# Redesigning a minibinder for a bacterial DUF447 protein

The starting design is a 63-residue minibinder with four helices, and it rests against its target, a bacterial DUF447 family protein, by a single loop.

Target sequence: MARLTAKIHEVIVTTQNADGSAHHAPMGISEVNGHFQIKPFKPSTTYDNLQRQRTCSINYTDDVRVFAGALTGHREWPASRCEKVDGLYLTDALSHSEIRIKTIDDDDPRACFHGEVIFEQQHGFFRGYNRAQSAVIEAAILVSRLSMLPEQKIRDELAYLTIGMEKTAGEREWQAWGWLMDKVKQAGIHVD

Starting design: SYEKLLEFFDNMLDFFDFLDSSKEIVKKMSEEELQKYYDEIKETQFMEYAAGAILSEMLKASQ

Predicted structure:
Amino acid sequence: MARLTAKIHEVIVTTQNADGSAHHAPMGISEVNGHFQIKPFKPSTTYDNLQRQRTCSINYTDDVRVFAGALTGHREWPASRCEKVDGLYLTDALSHSEIRIKTIDDDDPRACFHGEVIFEQQHGFFRGYNRAQSAVIEAAILVSRLSMLPEQKIRDELAYLTIGMEKTAGEREWQAWGWLMDKVKQAGIHVD
Amino acid sequence: SYEKLLEFFDNMLDFFDFLDSSKEIVKKMSEEELQKYYDEIKETQFMEYAAGAILSEMLKASQ
């Protein structure tokens, strides 16, 4: 049986808080009918920010520390002012898209904000796939679910992901991995 | 334990980008209340979606 789903982009959605500061949220987004779907849970900072200010940025980054940091208390990342919309973007992103929210399906537990791209800017180049970056993303997903999955499954999955880390990780990937493994250790799960 | 439940909900709320006020509401709940919601979340195959739905109910009920 074939599964028909939209492609999901693992990105950072940056919204602006009421005090003007940036809020960076990891999020899976999809493009449907020429618009991006941004689906924050309710109640959330991203939901509140988008309801108050119908603009945001979608940030494409290979710095997986932004993803791992969200779970581990490392959430302050430089932000810059958007060019065409009133908002902020992740300064060190490889590229960003500036989004104006066109319509809102205000459903529970997730709203769906349909946004159109107003402006895009490339800041750096994609340097190819890196298995350690993928490993950090997968480990972040596991860390968000530590108490829900069998401990042996967690250990087996992390052991596999460690292979990609050891073969291809750079300094940023090891830093993100370390933050995630601190959470695993705090949960009492031993990983060799 | 109550501390382990608080840590679970704190991390999950951060990952799914829930408000800090949601964290404060969770901190005011008893261990028994948190355990009931945790058990419901644990039994659901779509953990992130189920977590969102259940936590929304928790937050509405705490109004």

In that loop, binder Asp17 hydrogen-bonds to target His23 and Thr46 and lies against Ala25 and Ser44. Its neighbour Phe18 meets target Phe41, Lys42 and Pro43.

Every structure and every effect on binding here is a computational estimate, not a measurement. Each mutant is made from and compared with the incumbent, the best design so far.

## F8Y + Y49W

Binder Phe8 in helix 1 and Tyr49 in helix 4 have no consistent target contact. With both enlarged, predicted affinity decreases. The mutant cannot be placed reliably on the target, and neither change can be blamed alone.

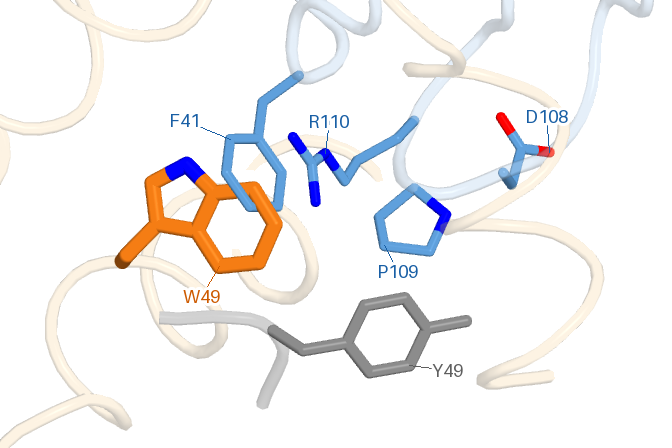
Y49W overlaid on the incumbent's pose near target Phe41, Pro109 and Arg110, with the old side chain gray, the new one orange and target residues blue. Here and below, any dashes link polar atoms that lie close in one sampled model; some don't hold up in repeat predictions, and the text doesn't count them.

## Y49I

The same binder tyrosine, without a regular partner, now becomes isoleucine. Computed binding goes down sharply, and the pose is uncertain. The aromatic ring may matter in a way the starting contacts do not reveal.

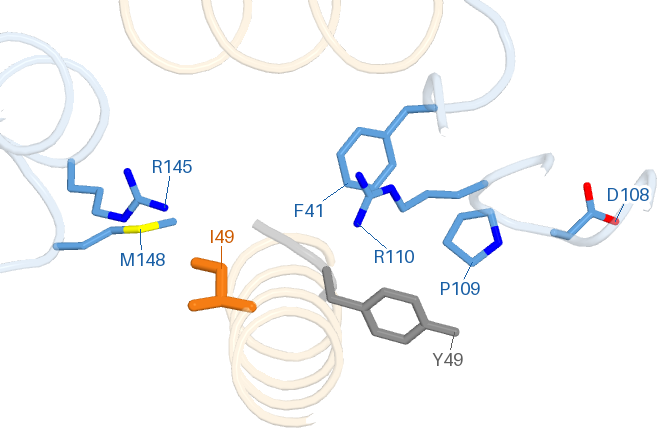
Y49I overlaid on the incumbent's pose near target Phe41, Pro109 and Arg110.

## A53E

Binder Ala53 in helix 4, also lacking a lasting contact, becomes glutamate. This mutant is predicted to bind worse. No dependable pose emerges, but the site may tolerate extra size or charge poorly.

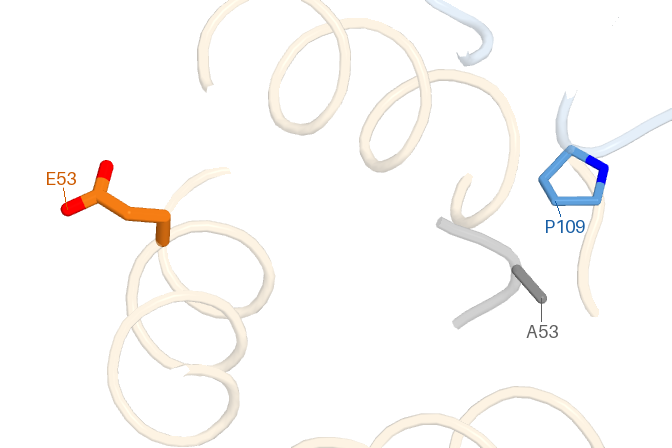
A53E overlaid on the incumbent's pose beside target Pro109.

## Y38T

Threonine replaces binder Tyr38, a helix 3 residue with no firm hold on the target. Predicted binding is much weaker, with no settled placement. Contacts do not explain this; perhaps the small, branched side chain supports the helix less well.

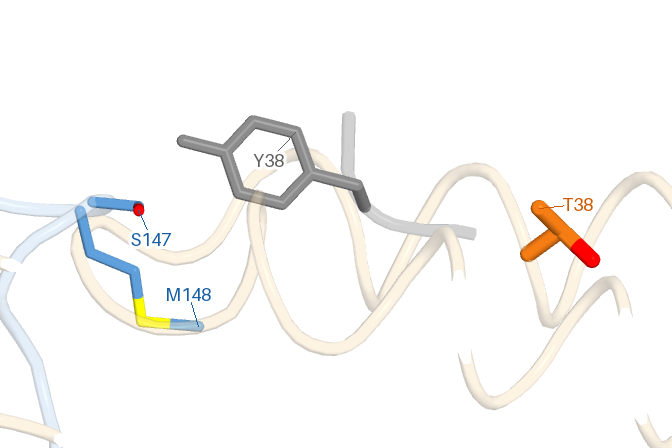
Y38T overlaid on the incumbent's pose near target Ser147 and Met148.

## K4E + D17S

Binder Lys4 in helix 1 has no stable partner, whereas Asp17 hydrogen-bonds to target His23 and Thr46. Changing both decreases predicted affinity greatly. The pose becomes unreliable, plausibly because the shorter serine cannot reproduce those bonds, though the charge reversal could contribute.

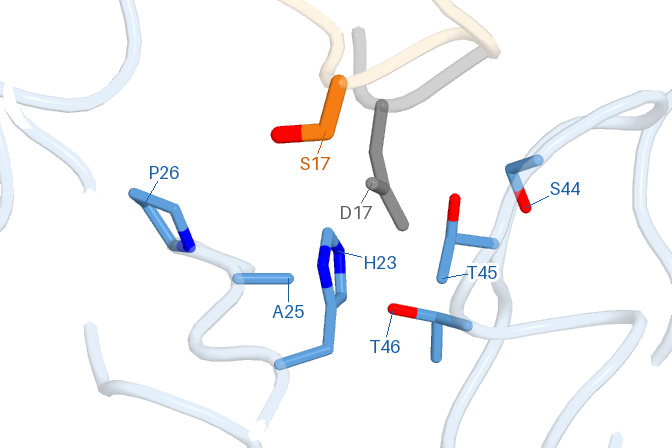
D17S among target His23, Ala25, Ser44 and Thr46.

## L19E

Binder Leu19, in the loop but not consistently touching the target, becomes glutamate. Computed binding goes down. Without a trustworthy pose, one can only suspect that a negative charge suits this spot poorly.

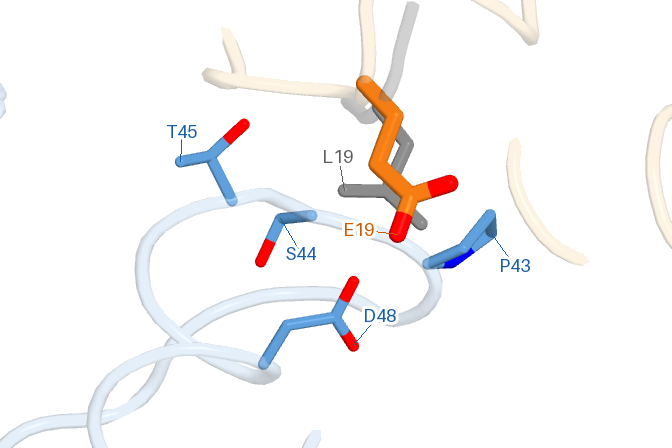
L19E near target Pro43, Ser44, Thr45 and Asp48.

## L19T + K60Y

Here binder Leu19 becomes threonine and Lys60, in helix 4, becomes tyrosine; neither old residue holds the target. Predicted affinity increases greatly, and this mutant becomes the incumbent.

The binder shifts its seat. Thr19 forms a backbone-to-backbone hydrogen bond with target Pro43 and touches Ser44, while Tyr60 lies against target Lys42 and Pro43. Binder Glu7, Asp14 and Phe46 now reach target Ala187, Leu71 and Met148 respectively, although Asp17 leaves target Ala25. A small polar loop residue and a ring against proline both make chemical sense, but their contributions cannot be separated.

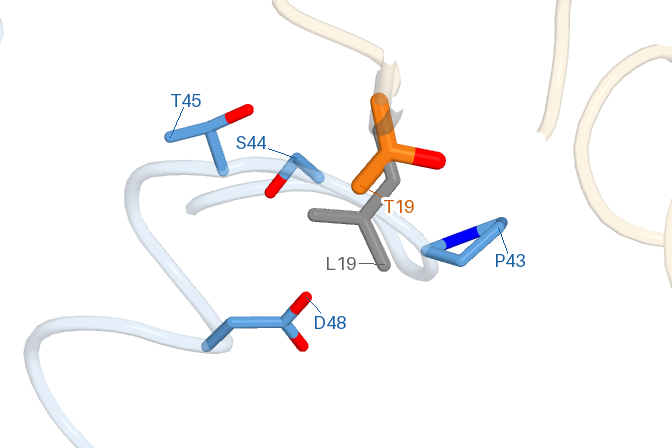
L19T near target Pro43, Ser44, Thr45 and Asp48.

## M12K + S22L + L59K

Binder Met12 in helix 1 grazes target Ser144. Target Pro43 is brushed by binder Ser22 in helix 2 and met more fully by Leu59 in helix 4. With all three replaced, the mutant is predicted to bind far worse. It has no convincing pose, possibly because two lysines put charge where hydrophobic packing is needed.

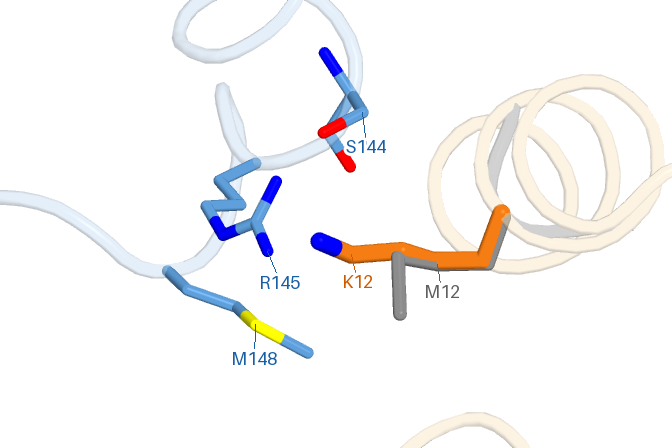
M12K overlaid on the incumbent's pose near target Ser144, Arg145 and Met148.

## N11I

Binder Asn11 in helix 1 rests on target Ser144 and hydrogen-bonds to Lys183. With isoleucine there, predicted binding is stronger, and the change is kept.

Ile11 retains the Ser144 contact but gives up the hydrogen bond, and binder Glu7 loosens from target Ala187. Nonpolar surface seems to be worth more here than the polar bond, which must compete with water.

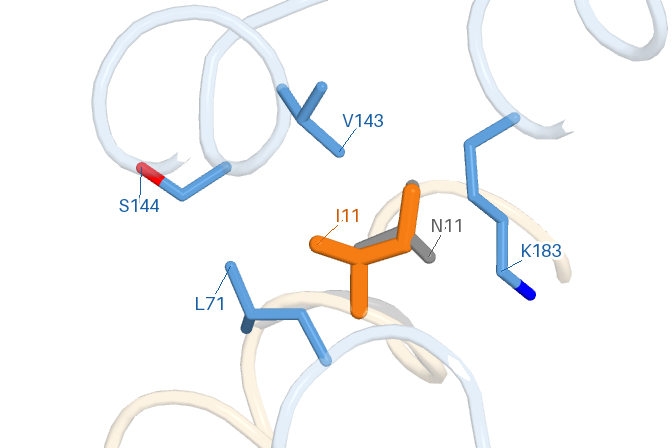
N11I among target Leu71, Val143, Ser144 and Lys183.

## I25Q + L59Y

Binder Ile25 in helix 2 has no regular target partner, and Leu59 leans on target Pro43. Computed binding goes down when both change.

Tyr59 still meets Pro43, and binder Thr19 and Tyr38 gain contacts, but Lys4 loses a hydrogen bond to the backbone of target Ala187. That loss, or poorer internal packing around glutamine, may outweigh the gains.

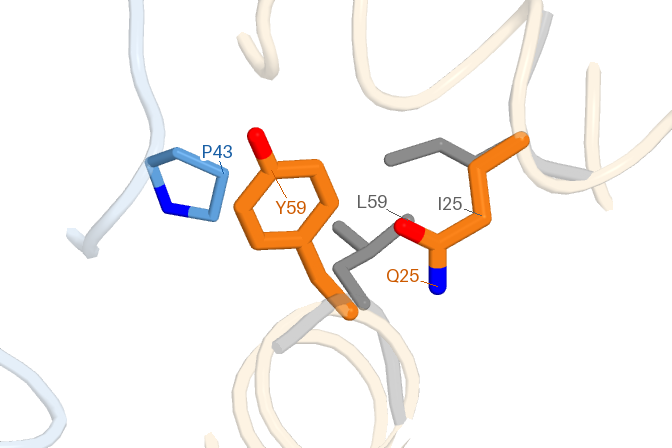
L59Y and I25Q, shown with target Pro43.

## I11L + T19D + Y60K

This mutant alters binder Ile11, on target Ser144; Thr19, on target Pro43 and Ser44; and Tyr60, on target Lys42 and Pro43. Predicted affinity decreases steeply, and no reliable pose remains. An acid at position 19 echoes L19E, but losing the tyrosine ring or reshaping position 11 could matter as much.

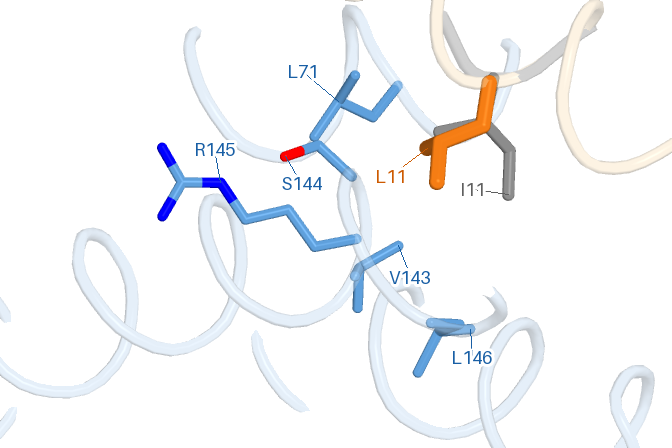
I11L overlaid on the incumbent's pose near target Leu71, Val143 and Ser144.

## E7N + F16L + Y60H

In helix 1, binder Glu7 skims target Gln186 and Ala187, and Phe16 meets target Phe41. Binder Tyr60 covers target Lys42 and Pro43. Replacing the three makes predicted binding much weaker.

Asn7 only grazes Ala187 and Leu16 still reaches Phe41, but His60 loses its grip. Binder Tyr49 also slips off Phe41, and Lys4 loses its hydrogen bond. Reduced aromatic packing on this target loop is a plausible cause, despite some new contacts elsewhere.

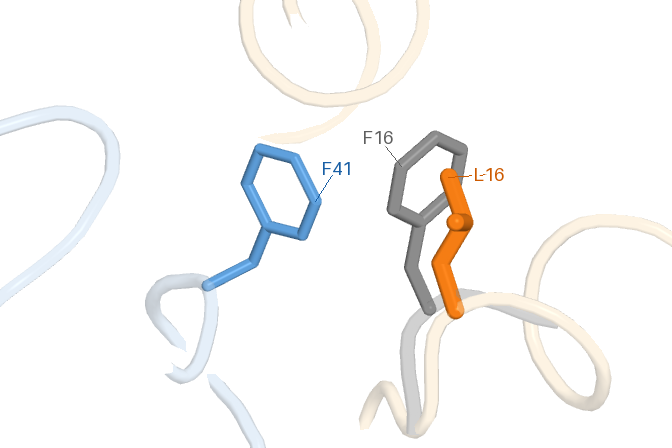
F16L beside target Phe41.

## M12I + Y49Q + A53E

In the incumbent, binder Met12 touches target Met148, Tyr49 spans target Phe41, Pro109 and Arg110, and Ala53 sits on Pro109. Computed binding goes down a long way with these changes.

Glu53 keeps its contact, but Ile12 and Gln49 make only glancing ones. Lost packing probably contributes, and the result agrees with the earlier single changes at positions 49 and 53.

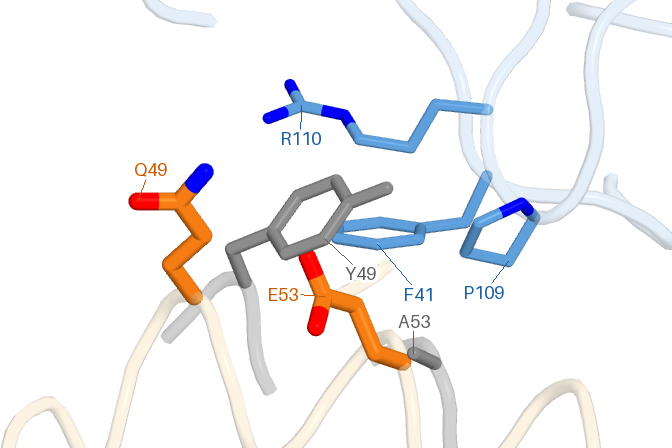
Y49Q and A53E near target Phe41, Pro109 and Arg110.

## K42Y + M47S + E57K

Binder Lys42 in helix 3, Met47 in the following loop and Glu57 in helix 4 all lack persistent target contacts. The mutant is predicted to bind better, so all three changes carry forward.

Of the new residues, only Tyr42 engages the target, at Met148. Binder Tyr38 joins it there, while Phe46 gains target Leu149 and Ile11 gains target Val143. Aromatic rings pack well around methionine, which may explain the gain, though K42Y is never tested alone.

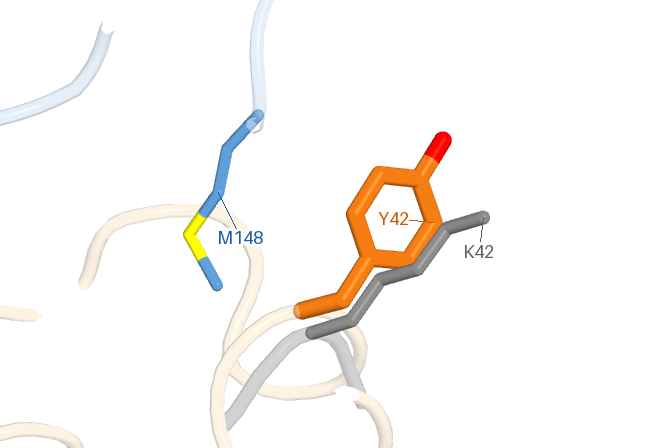
K42Y beside target Met148.

## K4F + E7D + F16M

Along helix 1, binder Lys4 bonds to the backbone of target Ala187, Glu7 brushes target Gln186, and Phe16 rests on target Phe41. After these changes, predicted affinity decreases.

Phe4 trades the hydrogen bond for contact with target Ser147, Asp7 has no partner, and Met16 stays on Phe41. Binder Phe8 loses target Ser147, and Phe15 loses target Leu71 and Ile141, suggesting that the helix sits less snugly.

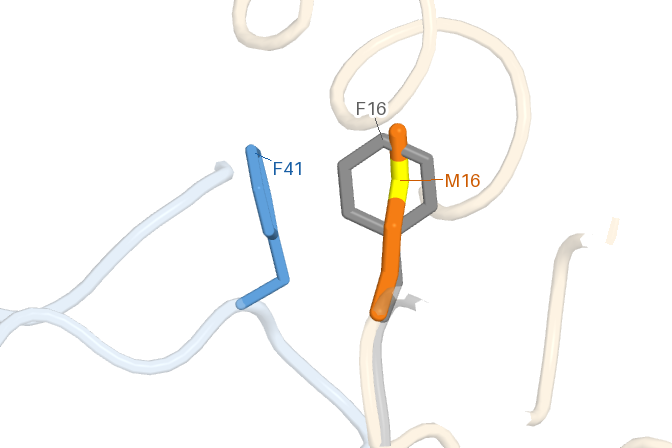
F16M beside target Phe41.

## N11I + L19T + K42Y + M47S + E57K + K60Y

The best design carries these six changes. It is predicted to bind far better than the start, with a confidently modelled interface.

Final design: SYEKLLEFFDIMLDFFDFTDSSKEIVKKMSEEELQKYYDEIYETQFSEYAAGAILSKMLYASQ

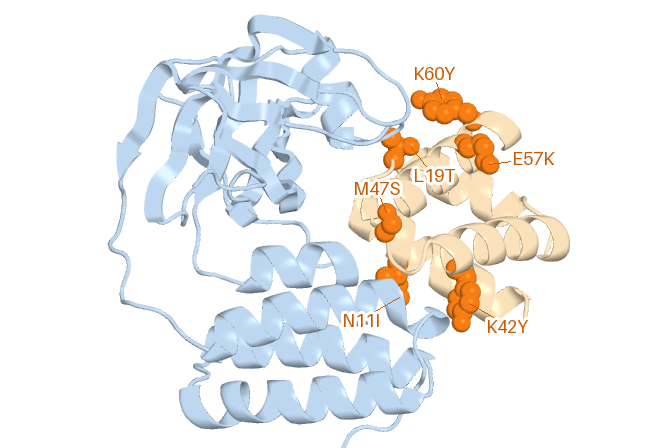
The whole final complex, with the target pale blue, the binder pale orange and side chains that differ from the start as orange spheres.

## What this target wants

The predictions favor a polar anchor flanked by hydrophobic packing. In the binder's loop, that means aspartate at 17 to bond with target His23 and Thr46, and a small neutral residue such as threonine at 19. Aromatic binder residues at 16, 18, 49 and 60 cover the target's Phe41 to Pro43 loop, with Tyr49 and a small Ala53 against target Pro109.

A second patch centres on target Met148, surrounded by binder Phe8, Tyr38, Ile41, Tyr42 and Phe46. Nearby, nonpolar binder Ile11 and Phe15 meet target Ser144. Binder Lys4 adds a hydrogen bond to target Ala187, and Asp14 a salt bridge to target Arg75.

The predictions disfavor acids at binder positions 19 and 53 and the loss of tyrosine at 38 or 49. They also argue against replacing Met12, Phe16, Asp17, Leu59 or Tyr60, though that evidence comes only from combined changes.